# Designing a minibinder against a TIGR01777 family oxidoreductase

The target is a TIGR01777 family oxidoreductase from Mucilaginibacter.

Target sequence: MPAQALQKSGGQKKRKQEIIDSRVKSISLIYDSMRTTAHQVKHVVSSSAVGYYGDSGDDILHEETEPGTDFLAECCLLWEQAVDDGVHQGLRVVKLRTGIVLSKNGGALPALALPVKFGLGTALGSGKQWSPWIHIDDAVSVYIYALQNKGLSGAYNMAAPNPVTNNDLTKAVAKQLHRPYWLPHAPAFMLKLILGERSIIALESTRVSSEKITAEGFTFKYTQIDTALTDIYG

Starting binder sequence: MDYEVTEDDLPPELAEALAEADEVDTLRIRELNLRLIVYPLDDDDDETVVVVFFDDDDPILREIAERVVERLRRR

Structure prediction before any mutation:
């Protein structure tokens, strides 16, 4: 069982292919149903992910940036292409490339905060990888904005305008929880042993720009990581 | 208004949700790890939006979808 457990948790190829297949199948069923039914649907707003870009170092990633070449990027590209079939049917299609949503109820933040609560907070890998964070309230607001604002079309990065590195994010969490932040960085090798393929998500660097959605008139409530964390933990 | 549907039942359930009057509906398709929100816009054109979320093991997109529905129900 040991190899299967690591493969399963680390983004096993079979699991990744199942994700692609289910997403493409699901959108095909939706569009087929709409083609055969009298309906008033004119708009589709779909989730996507910053994984579209792959690991991109310090490059600032705009929505016209080419997709990455890893499996997660391929999954995002194929999903977005399938969703974009709605444009050929005359639909307004919006794709929201979701960053790291900050919520105390799930996602990366509780996992990151757990060792910090015990005084064991540390940066992951080099700690220089960019974390394209967004407060949960702003994520919800982007979806509401996209569904109600008919001027939005195409792909949008969904991340706060002031990105932070992993080191800065973890340090900000330690500050908010009143915990020390002094330990050496967790080596990438150890993260791969503990997290398997999920370590890729923690170690990837995606420095995305939110200029496009801001130019459409969207206003973030939480633009600074410290203010966002104060709301989440305060 | 929140439905759990199978993959085979999705086309008729979606057609029904699209045909319903003025309330937001949510359809979950566990086999595809997908959640749909069907929302009639409150505008002059009577247009409808379909919002598509991945409904996988990570609860964060589920929380977003649920809070979007909550906001949409506050007219």
């Amino acid at each position: 069982m040991p190899a299967q457990a690591l493969q399963k948790s680390g983004g096993q190829k079979k699991r990744k292919q199942e994700i692609i297949d289910s997403r493409v199948k699901s959108i095909s069923l939706i569009y087929d149903s709409m083609r055969t039914t009298a309906h008033q649907v004119k708009h589709v707003v779909s989730s996507s992910a910053v994984g579209y870009y792959g690991d991109s170092g310090d490059d600032i990633l705009h929505e016209e940036t080419e997709p990455g070449t890893d499996f997660l990027a391929e999954c995002c590209l194929l999903w977005e292409q399938a969703v974009d079939d709605g444009v050929h049917q005359g639909l307004r299609v919006v794709k929201l490339r979701t960053g790291i949503v900050l919520s105390k109820n799930g996602g990366a933040l509780p996992a990151l905060a757990l060792p910090v609560k015990f005084g064991l907070g540390t940066a992951l890998g080099s700690g220089k990888q960019w974390s394209p964070w967004i407060h949960i309230d702003d994520a919800v607001s982007v979806y509401i904005y996209a569904l109600q604002n008919k001027g939005l079309s195409g792909a949008y990065n969904m991340a706060a305008p002031n990105p932070v590195t992993n080191n800065d994010l973890t340090k900000a969490v330690a500050k908010q929880l009143h915990r020390p932040y002094w330990l050496p960085h967790a080596p990438a090798f150890m993260l791969k042993l503990i997290l398997g393929e999920r370590s890729i998500i923690a170690l990837e660097s995606t420095r995305v720009s939110s200029e496009k959605i801001t130019a459409e008139g969207f206003t973030f409530k939480y633009t600074q990581i410290d203010t966002a964390l104060t709301d989440i933990y305060g | 208004m929140d439905y759990e549907v199978t993959e085979d039942d999705l086309p008729p359930e979606l057609a029904e949700a699209l045909a319903e009057a003025d309330e937001v509906d949510t359809l979950r398709i566990r086999e595809l790890n997908l959640r749909l929100i069907v929302y009639p816009l409150d505008d002059d054109d009577d247009e409808t939006v379909v919002v598509v979320f991945f409904d996988d093991d990570d609860p964060i997109l589920r929380e977003i979808a649920e809070r979007v529905v909550e906001r949409l129900r506050r007219r």

All structures and binding effects here are computed by a predictive model; none is measured in a laboratory.

## Step 1

What do p.Pro11Leu and p.Leu72Ile do to the starting binder, our first template?

Result: Predicted affinity is about the same, so the template stays. In the binder's first helix, Leu11 rests against target Ser33, which proline only grazes. In its second helix, Ile72 loses the contact with target Ile144 and only brushes Leu147. The gain and loss may offset each other.

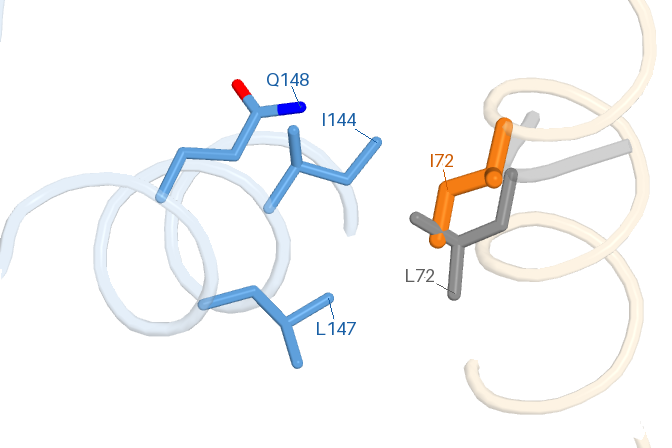
Close-up of p.Leu72Ile, with the old side chain gray, the new one orange, and target Ile144, Leu147 and Gln148 blue. Here and below, any dashes link polar atoms that lie close in one sampled model; the description keeps to bonds found in a majority of the models.

## Step 2

How does the binder respond to p.Glu7Tyr and p.Val52Asn?

Result: The modelled interaction gets weaker, and neither substitution is kept. Tyr7 trades a salt bridge with target Lys25 for contact with Leu29. On the binder's fourth strand, which pairs with a target strand, Asn52 keeps the backbone hydrogen bonds and adds a bond to target Ser46, but leaves Trp79. A polar amide may suit this largely hydrophobic spot poorly.

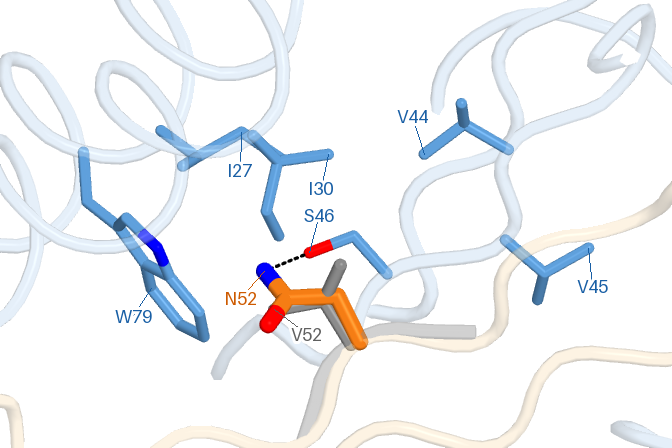
Close-up of p.Val52Asn with target Ile27, Ile30, Val44, Val45, Ser46 and Trp79.

## Step 3

What follows from p.Leu10Tyr together with p.Leu72Met?

Result: The model finds binding about as likely as before, and the template stands. Tyr10 leaves target Leu29 and just reaches Ser33, while Met72 retains target Ile144 but not Leu147. Binder Glu7 also loses its salt bridge. These contacts at the ends of the interface appear to have some slack.

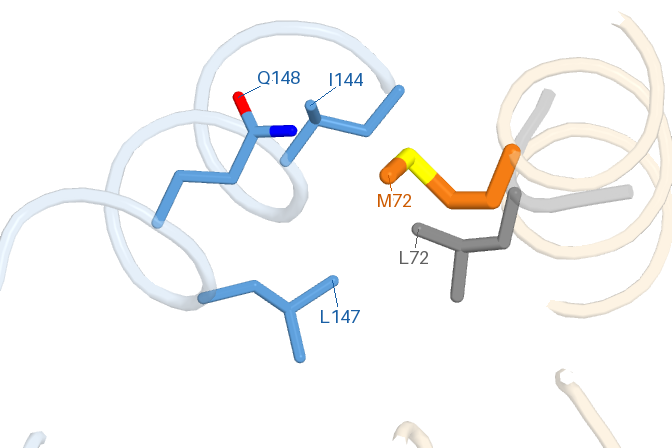
Close-up of p.Leu72Met with target Ile144, Leu147 and Gln148.

## Step 4

Do p.Asp45Tyr and p.Phe54Leu change the prediction?

Result: The modelled interaction holds steady, so both are set aside. Tyr45, in a binder loop, gives up the salt bridge to target Lys150, and nearby binder Asp43 loses its own. Leu54 still lies against target Arg23 and Trp79 and keeps the backbone bond to Ser47, suggesting that an aromatic ring is optional here.

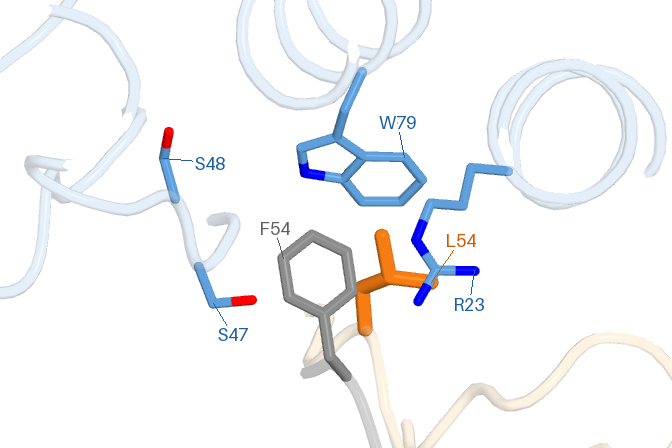
Close-up of p.Phe54Leu with target Arg23, Ser47, Ser48 and Trp79.

## Step 5

What happens with p.Leu41Phe and p.Arg67Lys?

Result: Predicted affinity hardly moves, and the template is unchanged. The larger Phe41 reaches from its loop to target His43, Gln148 and Lys150, where leucine makes little contact. In the second helix, Lys67 stays against target Ile136 and Val140 and keeps a positive charge, but loses the salt bridge to Asp137. Again, gain and loss may balance.

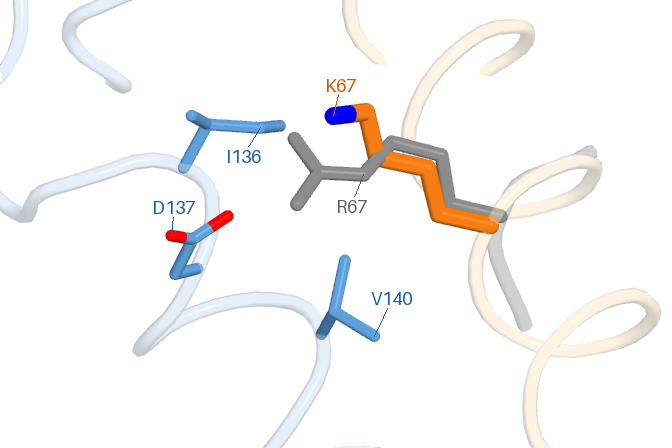
Close-up of p.Arg67Lys with target Ile136, Asp137 and Val140.

## Step 6

How do p.Leu18Ile and p.Val52Ile fare?

Result: Predicted affinity increases, and this design becomes the template. Ile18, in the first helix, shifts from target His39 and Val41 to Ala38. Ile52 keeps the strand pairing and the contact with target Trp79, and now reaches Ile27 and Val44. Its extra carbon plausibly fills hydrophobic space, which would fit the opposite outcome with asparagine, although neither substitution is tested alone.

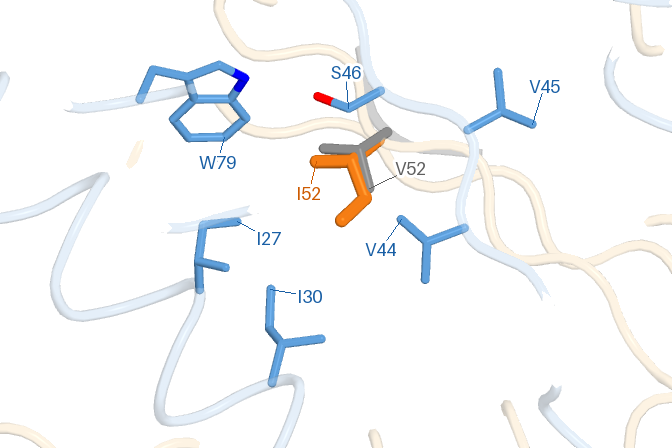
Close-up of p.Val52Ile with target Ile27, Ile30, Val44, Val45, Ser46 and Trp79.

## Step 7

What is the effect of p.Leu36Phe with p.Glu63Asp?

Result: The pair is expected to hurt and is dropped. Phe36, on the binder's third strand, meets target Ile30 just as leucine does. Asp63, in the second helix, still touches target Ile136 but loses glutamate's hydrogen bonds to Ser103 and Asn105. The shorter side chain probably cannot reach them, though the bulk of Phe36 could also matter.

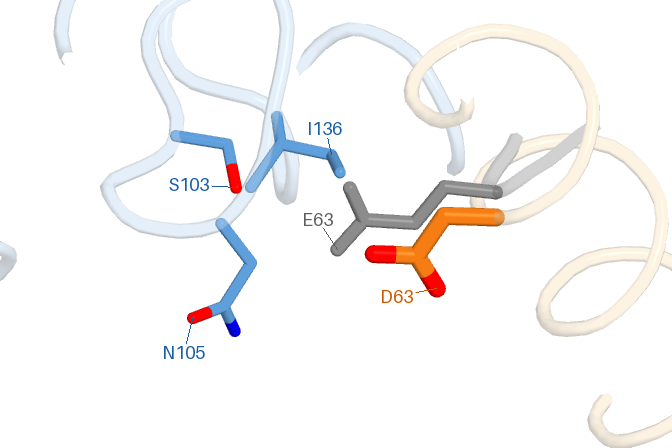
Close-up of p.Glu63Asp with target Ser103, Asn105 and Ile136.

## Step 8

Where do p.Val50Ile and p.Phe54Ala take the design?

Result: By the model, this design is more likely to bind, and it is the new template. Ile50 has the same partners as valine, lying against target Met34 and Val41 and pairing with His43 and Val45. Ala54 keeps its backbone bond to target Ser47 and its contact with Trp79, but no longer engages Arg23 or Ser48.

Meanwhile, binder Pro11 gains target Leu29, and binder Leu14 gains Ile30 and Ser33, as some other first-helix contacts disappear. A snugger fit at position 50 or less bulk at 54 might help the binder settle, but the two effects cannot be separated.

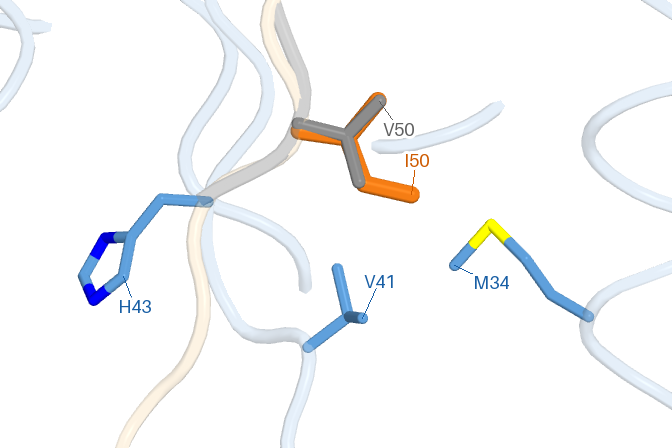
Close-up of p.Val50Ile with target Met34, Val41 and His43.

## Step 9

What comes of p.Glu13Ala and p.Asp45Gly?

Result: Binding is predicted to stay much the same, so neither is adopted. Binder position 13 has no consistent target contact in either form. Gly45 exchanges the salt bridge to target Lys150 for a backbone hydrogen bond to Gln40. As in step 4, this acidic side chain seems dispensable.

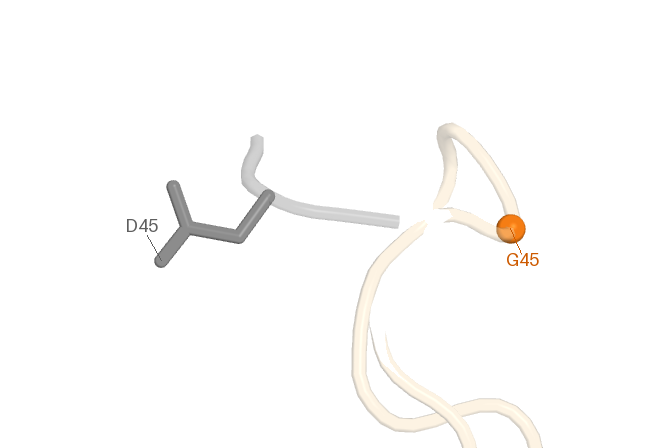
Close-up of p.Asp45Gly, with the old binder overlaid on the new pose and no target residue near enough to draw.

## Step 10

How does the template take p.Thr48Gln and p.Val68Ile?

Result: Predicted affinity decreases, and the template is retained. Gln48, at the start of the pairing strand, adds hydrogen bonds to the backbone of target Gln40 and His43. Ile68, in the second helix, keeps target Tyr143 and Ile144 but loses Val140. Binder Pro11 and Leu14 also lose contacts, so the new bonds may come at the expense of hydrophobic fit.

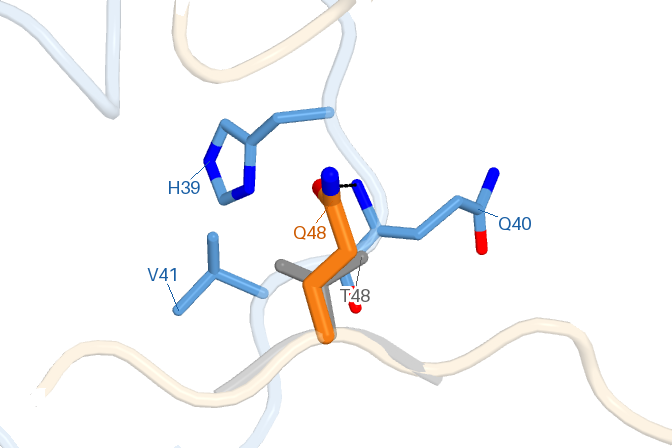
Close-up of p.Thr48Gln with target His39, Gln40 and Val41.

## Step 11

What if p.Leu10Tyr is combined with p.Arg67Leu?

Result: The model rates binding as less likely, so both are discarded. Tyr10 touches target Leu29 and hydrogen-bonds to the Ser33 backbone, while binder Pro11 and Leu14 lose contacts. Leu67 keeps target Ile136 and Val140 but cannot pair with Asp137.

Tyr10 is tolerated in step 3, on an earlier template, and Lys67 lacks the salt bridge in step 5 without a predicted cost. Losing the positive charge altogether may therefore be what matters.

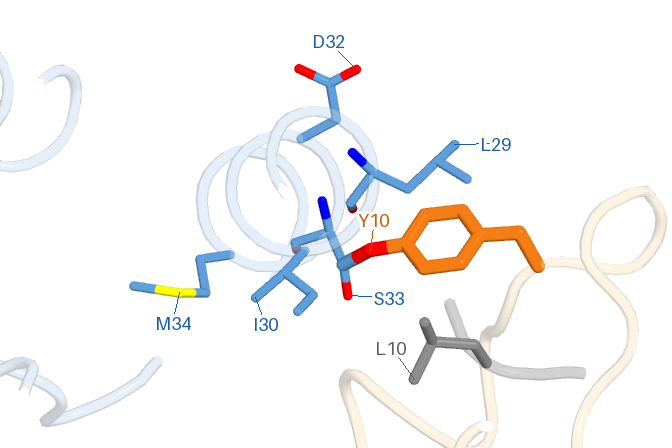
Close-up of p.Leu10Tyr, with the old binder overlaid on the new pose, showing target Leu29, Ile30, Asp32, Ser33 and Met34.

## Step 12

How does p.Glu47Asp do alongside p.Thr48Gln?

Result: Together they weaken the modelled interaction and are not carried forward. Asp47, in the loop before the pairing strand, preserves glutamate's contacts with target Lys42, His43 and Lys150. Gln48 again adds hydrogen bonds. The local contacts do not explain the decline, though binder Ile18 loses target Met34 and Thr37 farther away.

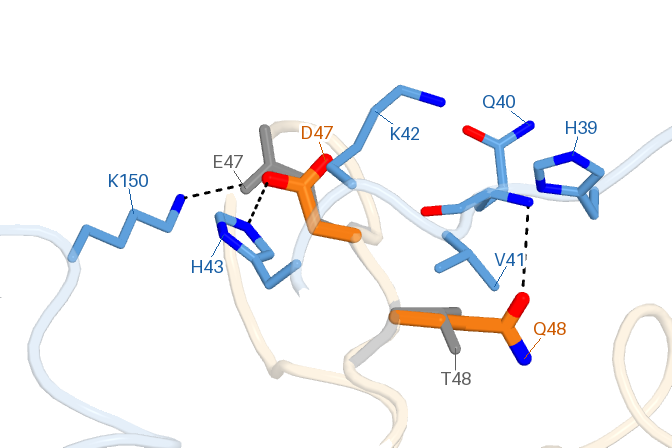
Close-up of p.Thr48Gln and p.Glu47Asp with target His39, Gln40, Val41, Lys42, His43 and Lys150.

## Step 13

What about p.Glu47Asp with p.Val68Ile?

Result: This combination is expected to hurt, leaving the template in place. Asp47 again keeps its partners, and Ile68 again loses target Val140. Every pairing of Asp47, Gln48 and Ile68 lowers predicted affinity, so no single one of them accounts for all the declines.

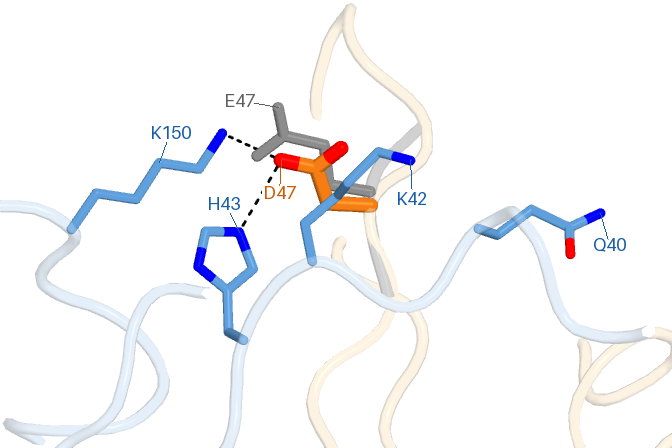
Close-up of p.Glu47Asp with target Gln40, Lys42, His43 and Lys150.

## Step 14

What do p.Glu7Trp and p.Asp43Glu bring?

Result: The binder is less likely to bind, by the model, and neither is kept. Like tyrosine in step 2, Trp7 swaps the salt bridge with target Lys25 for contact with Leu29. Glu43 loses target Lys150 and finds no stable partner. Each bridge disappears in earlier steps without predicted harm, so the cause may be their joint loss, or an aromatic ring unsettling the first helix.

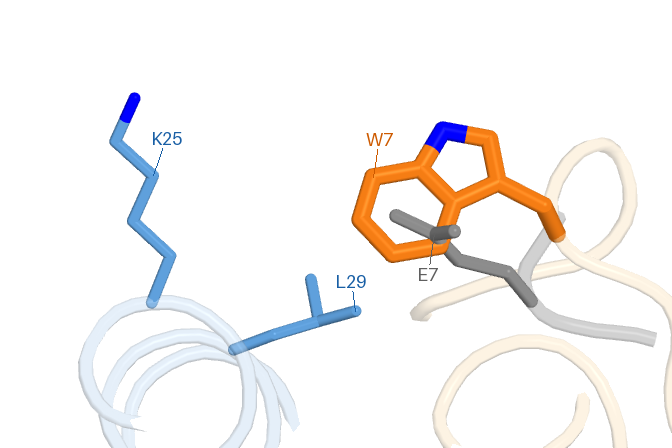
Close-up of p.Glu7Trp with target Lys25 and Leu29.

## Step 15

How do p.Ile60Leu and p.Arg67Ile affect the design?

Result: Predicted affinity falls, so the template remains. In the second helix, Leu60 keeps target Val101 and Gly106 but loses Gly107. Ile67 retains only target Val140, giving up Ile136 and Asp137. As in step 11, a long, positive side chain seems a better match for this hydrophobic patch with an acidic rim.

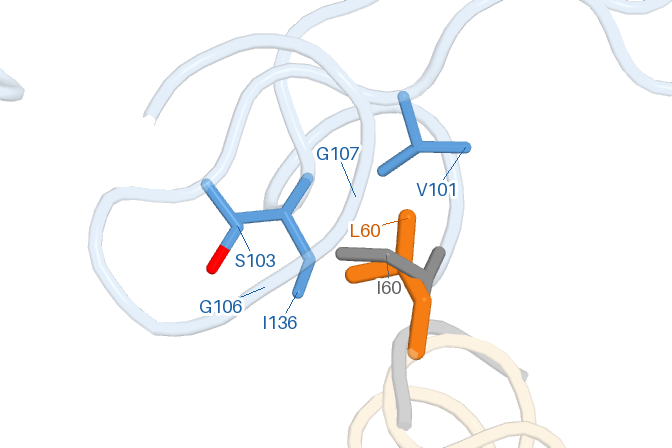
Close-up of p.Ile60Leu with target Val101, Ser103, Gly106, Gly107 and Ile136.

## Step 16

What is the outcome of p.Val51Glu and p.Val68Met?

Result: The modelled interaction is weaker, and both are left out. Glu51 keeps valine's neighbours, target Val45, Tyr143 and Leu147, but placing a charge among them is probably costly. Met68 gains target Leu147 and, like Ile68, loses Val140.

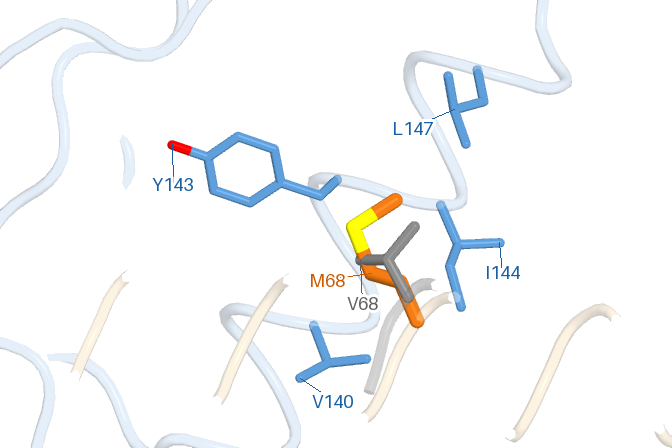
Close-up of p.Val68Met with target Val140, Tyr143, Ile144 and Leu147.

## The resulting design

The best design is the template from step 8, carrying p.Leu18Ile, p.Val50Ile, p.Val52Ile and p.Phe54Ala. It is predicted to bind more strongly than the starting binder, and the model is confident in its interface.

Final binder sequence: MDYEVTEDDLPPELAEAIAEADEVDTLRIRELNLRLIVYPLDDDDDETVIVIFADDDDPILREIAERVVERLRRR

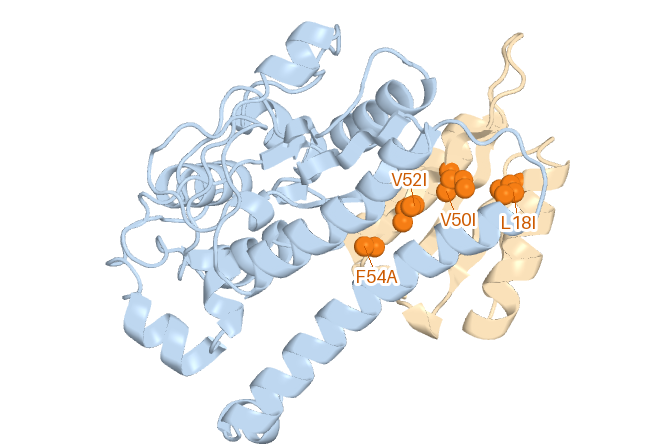
The whole final complex, with the target pale blue, the binder pale orange, and side chains that differ from the start as orange spheres.

## What this target wants from a binder

The predictions favor a binder strand, residues 48 to 54, whose backbone pairs with the target between Gln40 and Ser47. Its core suits branched hydrophobic side chains: Ile50 against target Met34 and Val41, Val51 against Tyr143 and Leu147, and Ile52 against Ile27 and Trp79. Alanine suffices at binder position 54.

Hydrophobic helix faces flank this strand. Binder Pro11, Leu14 and Ile18 cover the target from Leu29 to Val41. Binder Ile60 meets target Val101, while Ile64 and Val68 lie against Val140 and Tyr143. At the rim, the model favors keeping binder Glu47, Thr48, Glu63 and a positive residue at 67, whereas positions 13, 45 and 72 appear tolerant.

Since substitutions come in pairs, the cautions are inferences. The predictions argue against polar or charged residues at binder positions 51 and 52, aromatics at 7, larger side chains at 68, and purely hydrophobic ones at 67.